# Fitting an antibody to an arginine-rich face of an ANTAR domain

Arginine is an awkward partner. Its tip is charged and needs hydrogen bonds, while its long stem is greasy enough to pack against. Our site, on an ANTAR domain-containing protein from Mycobacteriaceae, sets a cluster of arginines beside exposed hydrophobic side chains, and an antibody Fv has to accommodate both.

Target: MVLSLLTGSDGPVSSSLSARSLDIAKGVLIVLRGCDAAAAFDELVAASRRHRLPIFTLADALVAVAAGGTRRAAHLSAQVARAVEQEWGPLLAPRGATDTGDGLAE

Starting Fv: VH: QVQLVESGPGLVQPSQSLSITCTVSGFSLTSYNVHWVRQSPGKGLEWLGVITSDGEKFYNAAFISRLSITKDNSKSQVFFKMNSLQPNDTAVYYCDRASGTLEVLAYWGQGTLVTVSA VL: DVLMTQSPLSLPVSLGDQASISCRSSQTDLDLESLLFLEWYLQKPGQSPKLLIYKASNRAYGVPDRFSGSGSGTDFTLKISRVEAEDLGVYYCFQDLYDQDTFGGGTKLEIK

The two are predicted to dock like this:
């Protein structure tokens, strides 16, 4: 699912774009949590295991919600949207999801 | 203190259904997933399925046609049902709470032995 | 489906020996970081299984440092530097990736 959303096709480019989505999601978490990259990855893996969703699906969904709020996330399945809300909703909700720059707060 | 206790029938006749109740304490079923694992002499440990904190269920493909996991959050109970038991379903059945950090199976019940008679 | 292949199936040892147990995952289509999420469990006679190692190489709380896990890609190893009587039992590897939860077949560590 994530690969088709990123590329619309197949092959080596699909793998590369999936890795980029995961890296961007780690970056989002680093800013929101103030953690390092290893901790951000572990959080994504834990969420993937907890909700039984592919890690790339969750990574892509987190990025979509963080970057565009409900508009960018409109195509997410109900299951994926619930998972993102449960895992990261409090971190994202007060800022409208289009401004994640609060990583400098205190 | 996290605790899981399985309660099952002990002996089941062939082709009948198995029902096991996992009673948990020390945590909320709305916050953690509960997994089911069994152990038999022939196959060792086998993962059977999971019910998530939000009530989604996922089953091992080999068991999906005869397995049902449900829960009652307010009673702190998870219910395991498996239909059409055969003698090779004789095993110790465990419920497990996953850890909160990495979803590893850190908390195991004592297990309950279920014997399917010939 | 993902297969977890353990070897050996039985490992007879003398107390004080080194022991080495292998696990291979058939999963190859995730990135390398995801493939490191492998666990080791020990079941001692008469007891429930207990977590020893998570994330391929991290010891769980209370696990002695004579246990070490390693591995990369699809090949993983559990080593015990000096086997003690309390280490006897069956060792299982486990990989839990969202929809592919599989235990290995087990390795019985026993006195020769």
């Amino acid at each position: 699912m994530v690969l088709s959303l990123l590329t619309g096709s197949d092959g080596p480019v699909s793998s590369s774009l999936s890795a980029r989505s995961l890296d961007i999601a780690k970056g989002v978490l680093i800013v929101l949590r103030g953690c390092d990259a290893a901790a951000a990855f572990d959080e994504l893996v834990a969420a993937s295991r907890r909700h039984r969703l592919p890690i790339f699906t969750l990574a892509d969904a987190l990025v979509a919600v963080a970057a565009g709020g409900t508009r960018r996330a409109a195509h997410l399945s109900a299951q994926v949207a619930r998972a993102v809300e449960q895992e990261w909703g409090p971190l994202l909700a007060p800022r409208g999801a289009t401004d994640t720059g609060d990583g400098l707060a205190e | 203190q996290v605790q899981l206790v399985e309660s099952g029938p002990g002996l089941v006749q062939p082709s009948q259904s198995l029902s096991i109740t996992c009673t948990v304490s020390g945590f909320s079923l709305t916050s953690y997933n509960v997994h089911w694992v069994r152990q038999s002499p022939g196959k060792g440990l086998e993962w059977l399925g999971v019910i998530t904190s939000d009530g989604e269920k996922f089953y091992n493909a080999a068991f999906i046609s005869r397995l049902s996991i449900t829960k009652d959050n307010s009673k702190s109970q998870v219910f395991f049902k498996m239909n059409s038991l055969q003698p090779n379903d004789t095993a110790v059945y465990y419920c497990d709470r996953a850890s909160g950090t990495l979803e590893v199976l850190a908390y195991w019940g004592q297990g309950t032995l279920v014997t399917v008679s010939a | 489906d993902v297969l977890m292949t353990q070897s050996p199936l039985s490992l007879p040892v003398s107390l004080g020996d080194q022991a080495s147990i292998s696990c291979r995952s058939s999963q190859t289509d995730l990135d390398l970081e995801s493939l490191l999420f492998l666990e080791w469990y020990l079941q001692k006679p008469g007891q429930s299984p207990k977590l020893l190692i998570y994330k391929a190489s991290n010891r769980a709380y209370g696990v002695p440092d004579r246990f070490s896990g390693s591995g990369s890609g699809t090949d993983f190893t559990l080593k015990i530097s000096r086997v003690e009587a309390e280490d006897l039992g069956v060792y299982y590897c486990f990989q839990d990736l969202y929809d592919q939860d599989t235990f290995g077949g087990g390795t019985k560590l026993e006195i020769k």

Every structure and binding verdict here is computed, and none is measured. Antibody residues carry a VH or VL label and are numbered sequentially along each chain; residues without a label belong to the target.

Initially, CDR-H3 and CDR-L3 gather around R49, R50 and R52, while CDR-L1 covers F41 and V45. Each candidate is built from and compared with the incumbent, the best design so far.

## VL D31->L

What happens when leucine replaces an aspartate in CDR-L1?

Prediction: The candidate is predicted to bind worse. VL D31 only grazes F56, and leucine might seem a natural neighbour for that ring. Yet the mutant has no reliable pose, and such a faint original contact does not explain why.

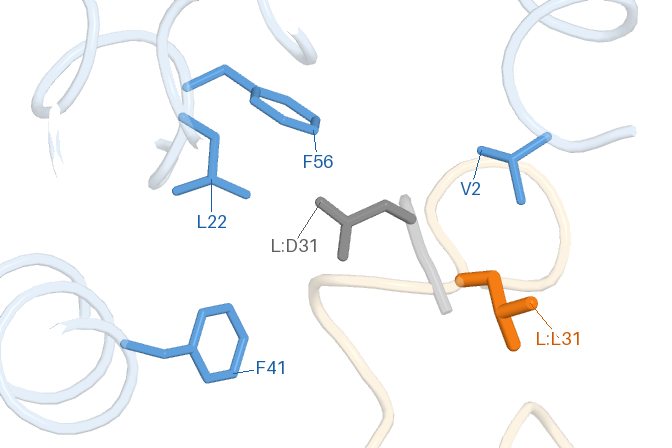
VL D31->L near V2, L22, F41 and F56, with the old side chain gray, the new one orange and target residues blue. Each close-up shows one of several predicted models, with close polar atoms joined by dashes; the text follows the consensus of the predictions, so the two can differ.

## VH G100->S, VH L102->I and VL Y98->N

How do these mutations across both CDR3 loops fare?

Prediction: Together they are predicted to be damaging. In the incumbent, VH G100 and VH L102 use their backbones to hydrogen-bond with R50 and R49, and VL Y98 lies against R52, L53 and P54. No dependable complex emerges afterwards. Altered loop geometry or the missing ring could be responsible.

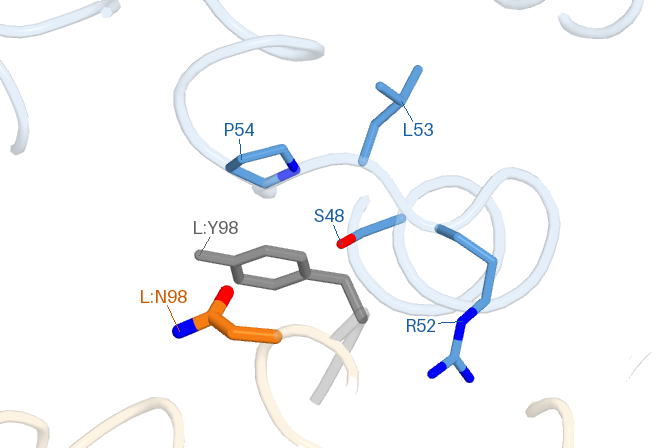
VL Y98->N laid onto the earlier pose, with S48, R52, L53 and P54.

## VH F58->W and VL D101->E

What comes of a larger ring and a longer acid?

Prediction: Binding is expected to worsen. VH F58 packs against R52, and VL D101 forms a salt bridge with it. Both mutations keep the chemistry but add size, so crowding is plausible, though the modelled pose is too uncertain to show it.

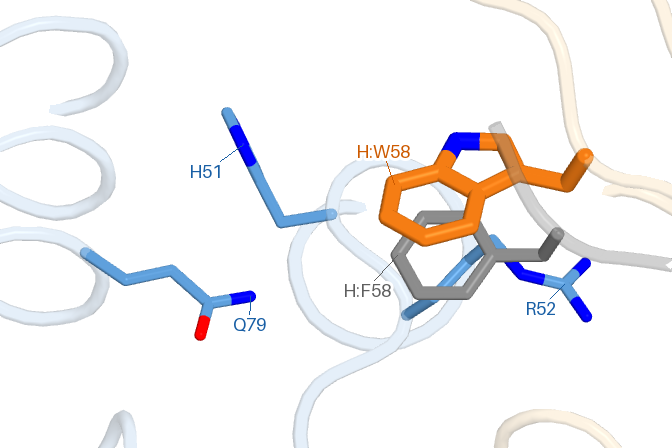
VH F58->W with H51, R52 and Q79.

## VH V104->P and VL E39->V

How does the Fv respond to proline and valine beside R49?

Prediction: This pair is predicted to bind worse, and its placement is uncertain. Valine cannot replace the salt bridge from VL E39 to R49. VH V104 merely brushes that arginine, but proline could reshape CDR-H3, so either mutation may contribute.

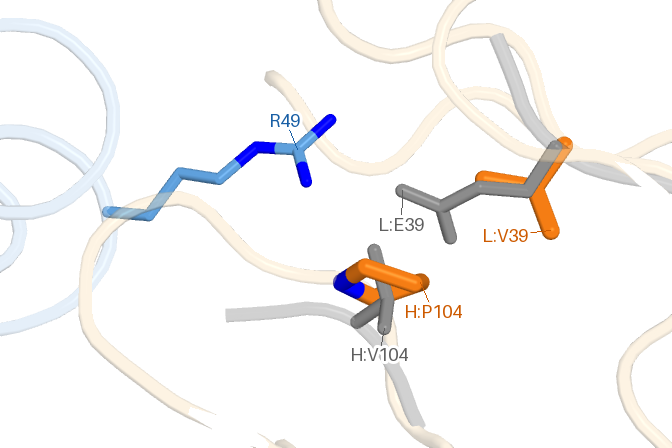
VL E39->V and VH V104->P laid onto the earlier pose, with R49.

## VH L102->H

What does histidine do in the middle of CDR-H3?

Prediction: The mutation is predicted to be damaging. VH L102 rests against D42 while its backbone bonds to R49. Histidine yields no trustworthy pose despite the nearby acid, suggesting that leucine's shape matters more here than a potential polar partner.

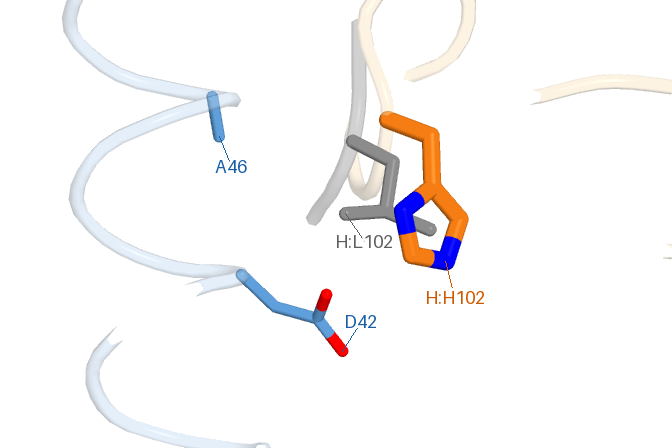
VH L102->H with D42 and A46.

## VH N33->E, VH D54->Q and VH G100->Y

What follows from mutating every heavy-chain CDR at once?

Prediction: Worse binding is predicted. VH N33 hydrogen-bonds to the backbone of R50, the backbone of VH G100 also engages R50, and VH D54 skims R82 and Q86. Glutamate lacks asparagine's donor group, and tyrosine needs far more room than glycine. With no settled pose, both explanations remain guesses.

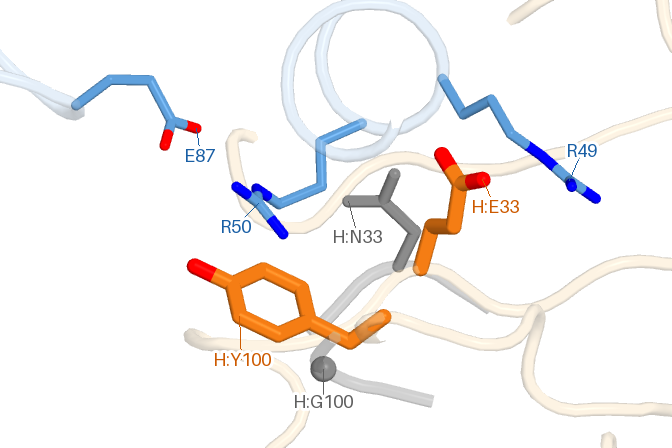
VH G100->Y and VH N33->E with R49, R50 and E87.

## VL S34->T, VL E39->K and VL Y98->R

How does a more positive light chain fare?

Prediction: It is predicted to bind worse and cannot be placed reliably. Lysine replaces the acid paired with R49, and arginine replaces the ring beside R52, making repulsion a reasonable suspicion. VL S34 has only glancing contact with F41 and I55. The starting design remains the incumbent.

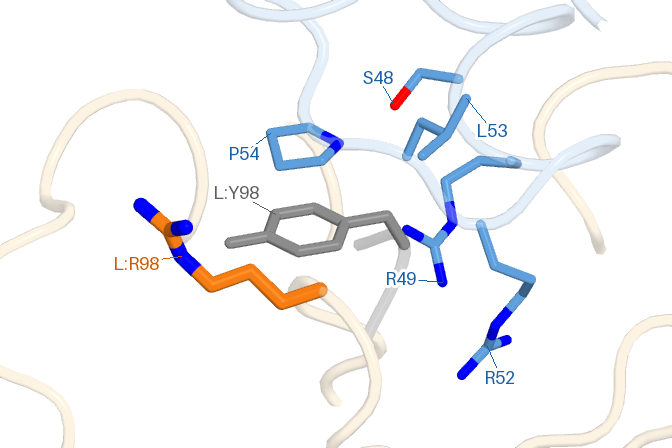
VL Y98->R laid out with target residues S48, R49, R52, L53 and P54.

## VL F37->L, VL D96->N and VL D101->T

What is the effect of exchanging a ring for leucine and acids for neutral side chains?

Prediction: The combination is predicted to be advantageous and becomes the incumbent. VL N96 and VL T101 hydrogen-bond to R52 where the aspartates formed salt bridges, and VL N96 keeps its packing and backbone bond with R49. VL L37 retains V45 but gives up the phenylalanine's contacts with F41 and R49, while VH L102 now reaches V45 too.

Burying neighbouring acids is costly, so neutral partners may satisfy R52 more cheaply. No single mutation can take the credit, and all three carry forward.

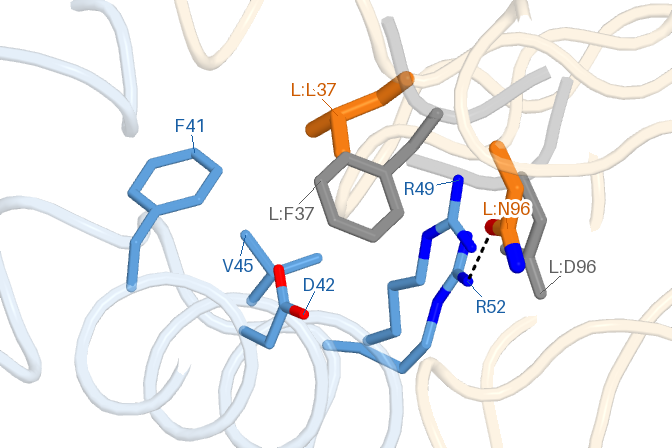
VL F37->L and VL D96->N with F41, D42, V45, R49 and R52.

## VL L30->N

What happens when this CDR-L1 leucine turns polar?

Prediction: The mutation is predicted to be tolerated, with binding about unchanged. Neither side chain touches the target consistently, which probably explains the indifference. The incumbent keeps its leucine.

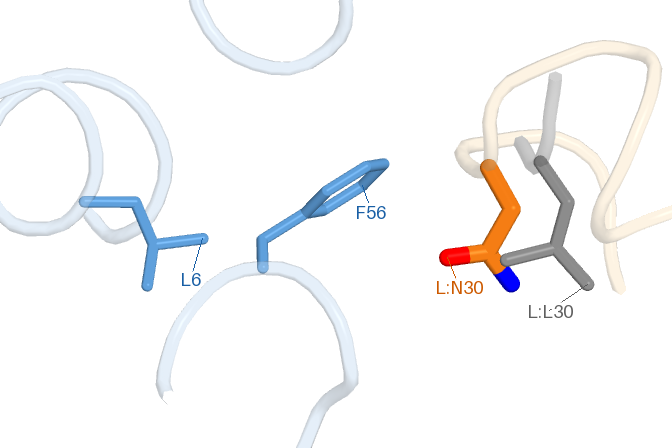
VL L30->N with L6 and F56.

## VH N33->W, VL Q27->L and VL N96->Y

How do these amides compare with more hydrophobic replacements?

Prediction: The candidate is predicted to bind far worse, with no credible pose. VL Q27 has no lasting target contact, but VH N33 bonds to the R50 backbone and VL N96 engages R49 and R52. Large rings may not fit where those compact amides sit.

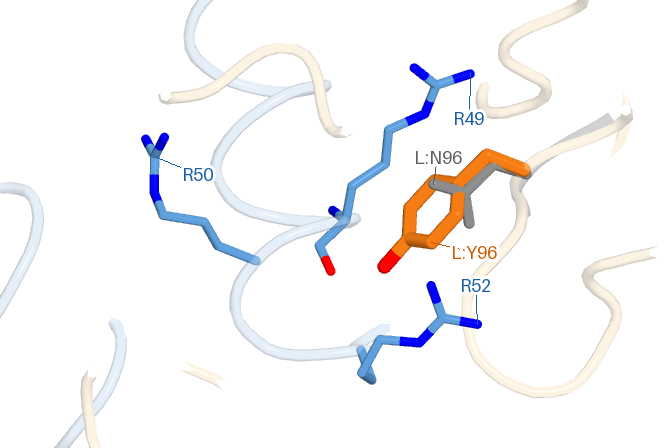
VL N96->Y laid onto the earlier pose, with R49, R50 and R52.

## VH F58->H, VH E103->A and VL Y98->L

What comes of smaller side chains around the arginine cluster?

Prediction: This set is predicted to be severely damaging. In the incumbent, VH F58 packs against H51 and R52, VH E103 against R49 and R50, and VL Y98 against R52, L53 and P54. The candidate finds no convincing pose, perhaps because too much supporting surface changes at once.

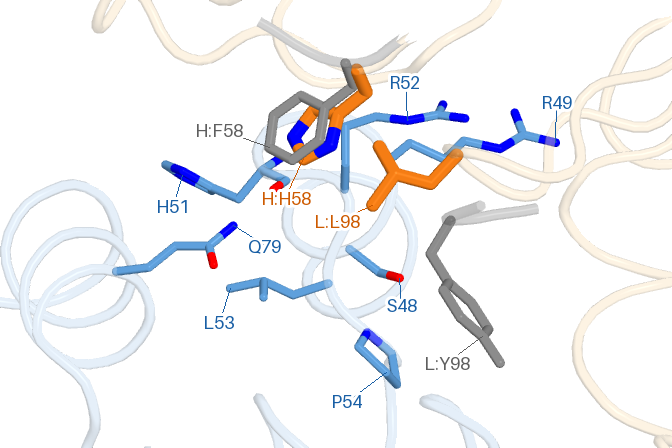
VL Y98->L and VH F58->H laid onto the earlier pose, with S48, R49, H51, R52, L53, P54 and Q79.

## VL E33->A, VL S34->Y and VL Y98->L

How does that same leucine fare alongside mutations in CDR-L1?

Prediction: The trio is predicted to bind worse. VL L98 preserves the tyrosine's packing and backbone bond, but VL A33 loses both the salt bridge to K26 and the contact with F41. VL Y34 grazes L22 and F56, where serine grazed F41.

The pose shifts: VL L35 meets F41, the VL L37 backbone bonds to R49, and VH D54 loses its hydrogen bond to Q86. The missing glutamate is a plausible cause, though it is not tested alone.

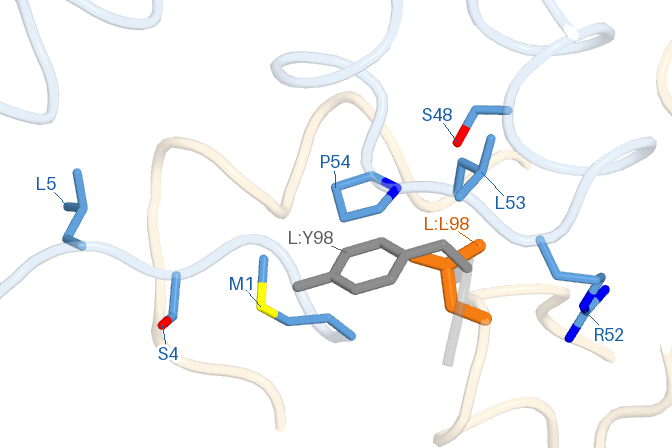
VL Y98->L with M1, S4, L5, S48, R52, L53 and P54.

## VL T101->R

What does arginine do at this CDR-L3 position?

Prediction: Much worse binding is predicted, and the pose becomes unreliable. VL T101 hydrogen-bonds to R52, so the mutation puts a long cation where a small partner meets another cation. Charge and bulk probably both count, consistent with the earlier setback involving glutamate here.

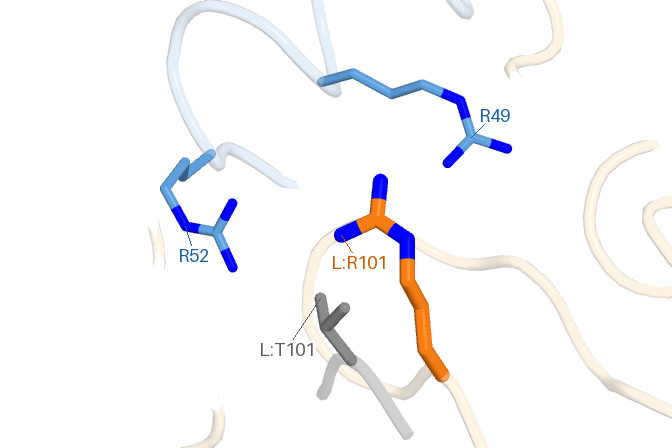
VL T101->R with R49 and R52.

## VL Y98->H

How does histidine compare with tyrosine?

Prediction: This candidate is predicted to bind better and takes over as the incumbent. VL H98 still packs against R52, L53 and P54, although its backbone bond to R52 disappears. So do the VH W47 contact with R52 and the VH D54 bond to Q86. The smaller ring may sit more comfortably, but the contacts do not account for the gain.

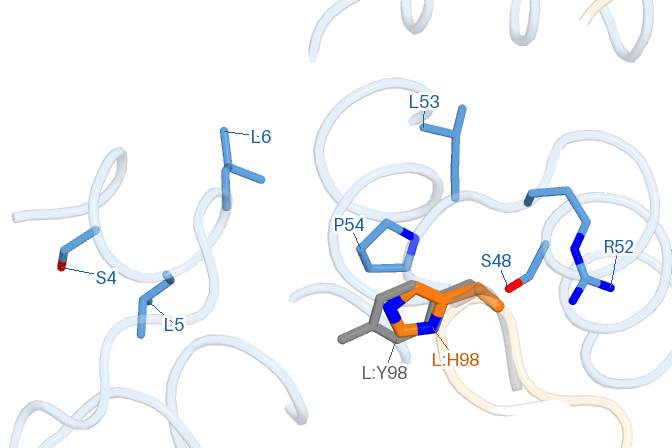
VL Y98->H with S4, L5, L6, S48, R52, L53 and P54.

## VH F58->Y

What does an added hydroxyl change in CDR-H2?

Prediction: Tyrosine is predicted to be tolerated, binding about as well as phenylalanine. It extends the packing from R52 to R50 and H51 and hydrogen-bonds to H51, while VH W47 regains R52. However, VH N33 loses its bond to the R50 backbone. Gains and losses may cancel, and the incumbent keeps VH F58.

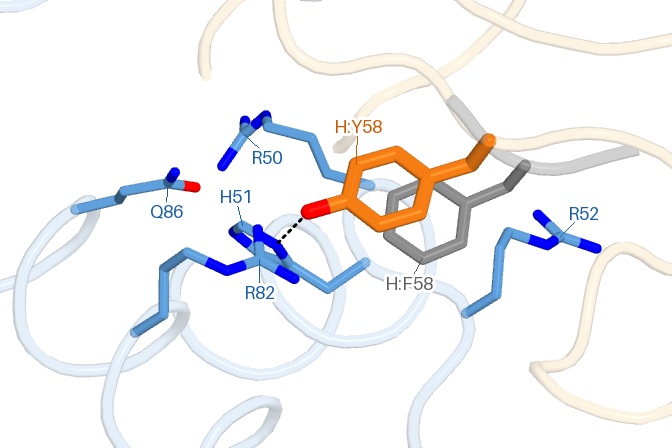
VH F58->Y, with the old binder laid onto the new pose, near R50, H51, R52, R82 and Q86.

## VH A98->E and VH V104->L

What follows from lengthening side chains at both ends of CDR-H3?

Prediction: The pair is predicted to bind far better, and both mutations enter the incumbent. VH A98 makes no regular target contact, whereas VH E98 forms a salt bridge with R52. VH L104, like valine, just brushes R49.

Elsewhere, VH N33 gains a bond to the R49 backbone, VH E103 packs against A46, and VL L37 reaches F41. The VH E56 salt bridge to R82 and the VH G100 backbone bond to R50 are lost. Restoring a charged partner to R52 from a new direction is an attractive explanation, but leucine's contribution cannot be separated out.

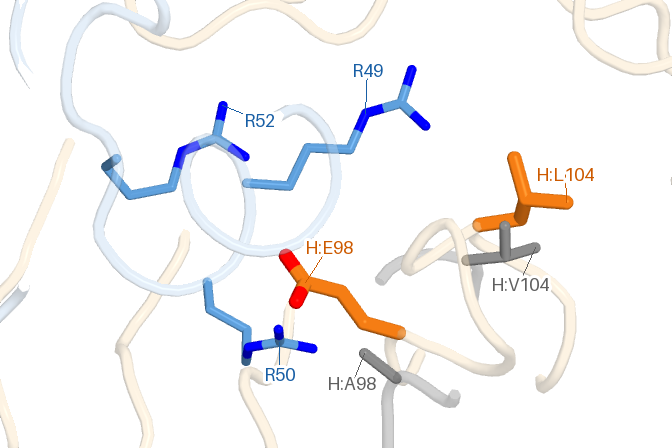
VH A98->E and VH V104->L with R49, R50 and R52.

## VH T52->E

What does another glutamate near the arginines do?

Prediction: It is predicted to be highly damaging. VH T52 lightly touches R50 and R52; glutamate packs against R50 without forming a salt bridge. VH N33 loses its bonds to the R49 and R50 backbone, and VH V50 loses R52. The unpaired acid appears to disrupt its neighbours, so threonine stays.

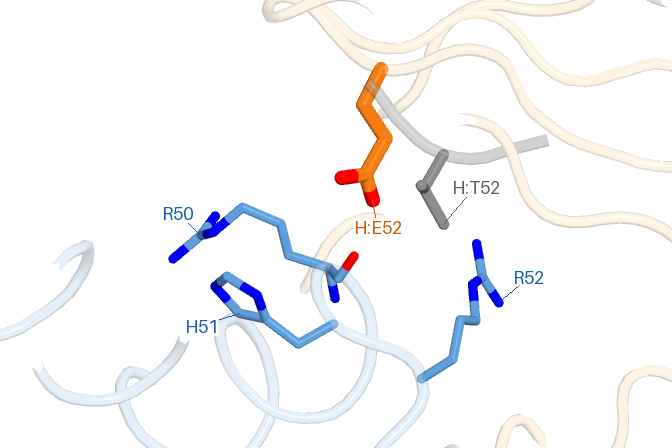
VH T52->E with R50, H51 and R52.

## The resulting design

The best design carries VH A98->E, VH V104->L, VL F37->L, VL D96->N, VL Y98->H and VL D101->T. It is predicted to bind far better than the start, with a confidently modelled interface.

Final Fv: VH: QVQLVESGPGLVQPSQSLSITCTVSGFSLTSYNVHWVRQSPGKGLEWLGVITSDGEKFYNAAFISRLSITKDNSKSQVFFKMNSLQPNDTAVYYCDRESGTLELLAYWGQGTLVTVSA VL: DVLMTQSPLSLPVSLGDQASISCRSSQTDLDLESLLLLEWYLQKPGQSPKLLIYKASNRAYGVPDRFSGSGSGTDFTLKISRVEAEDLGVYYCFQNLHDQTTFGGGTKLEIK

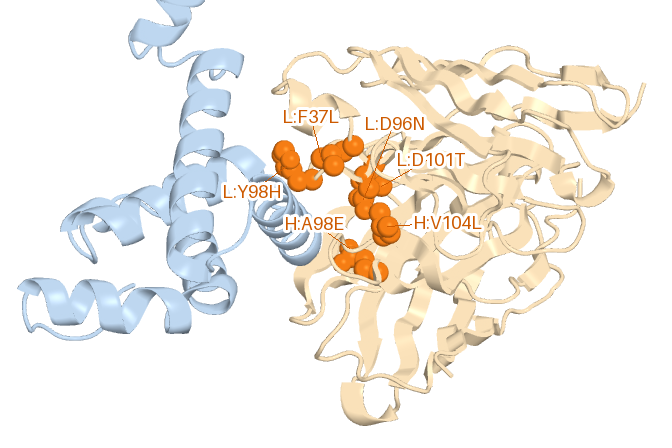
The whole final complex, with the target pale blue, the binder pale orange and side chains that differ from the start as orange spheres.

## What this target wants

The predictions favor a mixed set of partners for R52: an acid at VH E98, compact neutral hydrogen bonders at VL N96 and VL T101, and packing from VH V50 and VH F58. A small ring at VL H98 covers R52, L53 and P54.

For R49 and R50, the favored design keeps salt bridges from VL E39 and VH E103 respectively, with the VH N33 amide bonding to their backbone. Leucines at VH L102 and VL L37 cover V45. Around F41, VL E33 pairs with K26 and VL K55 with D42, while VL D31 rests against A19 and F56.

The predictions disfavor arginine at VL 101, histidine at VH 102, leucine at VL 31 and glutamate at VH 52, each tested alone. Combined mutations also caution against bulky rings at VH 33 and VL 96, and against removing the acids at VL 33 and VL 39. Even on this positive surface, the models favor an added acid only where it can reach a partner without displacing existing hydrogen bonds from VH N33.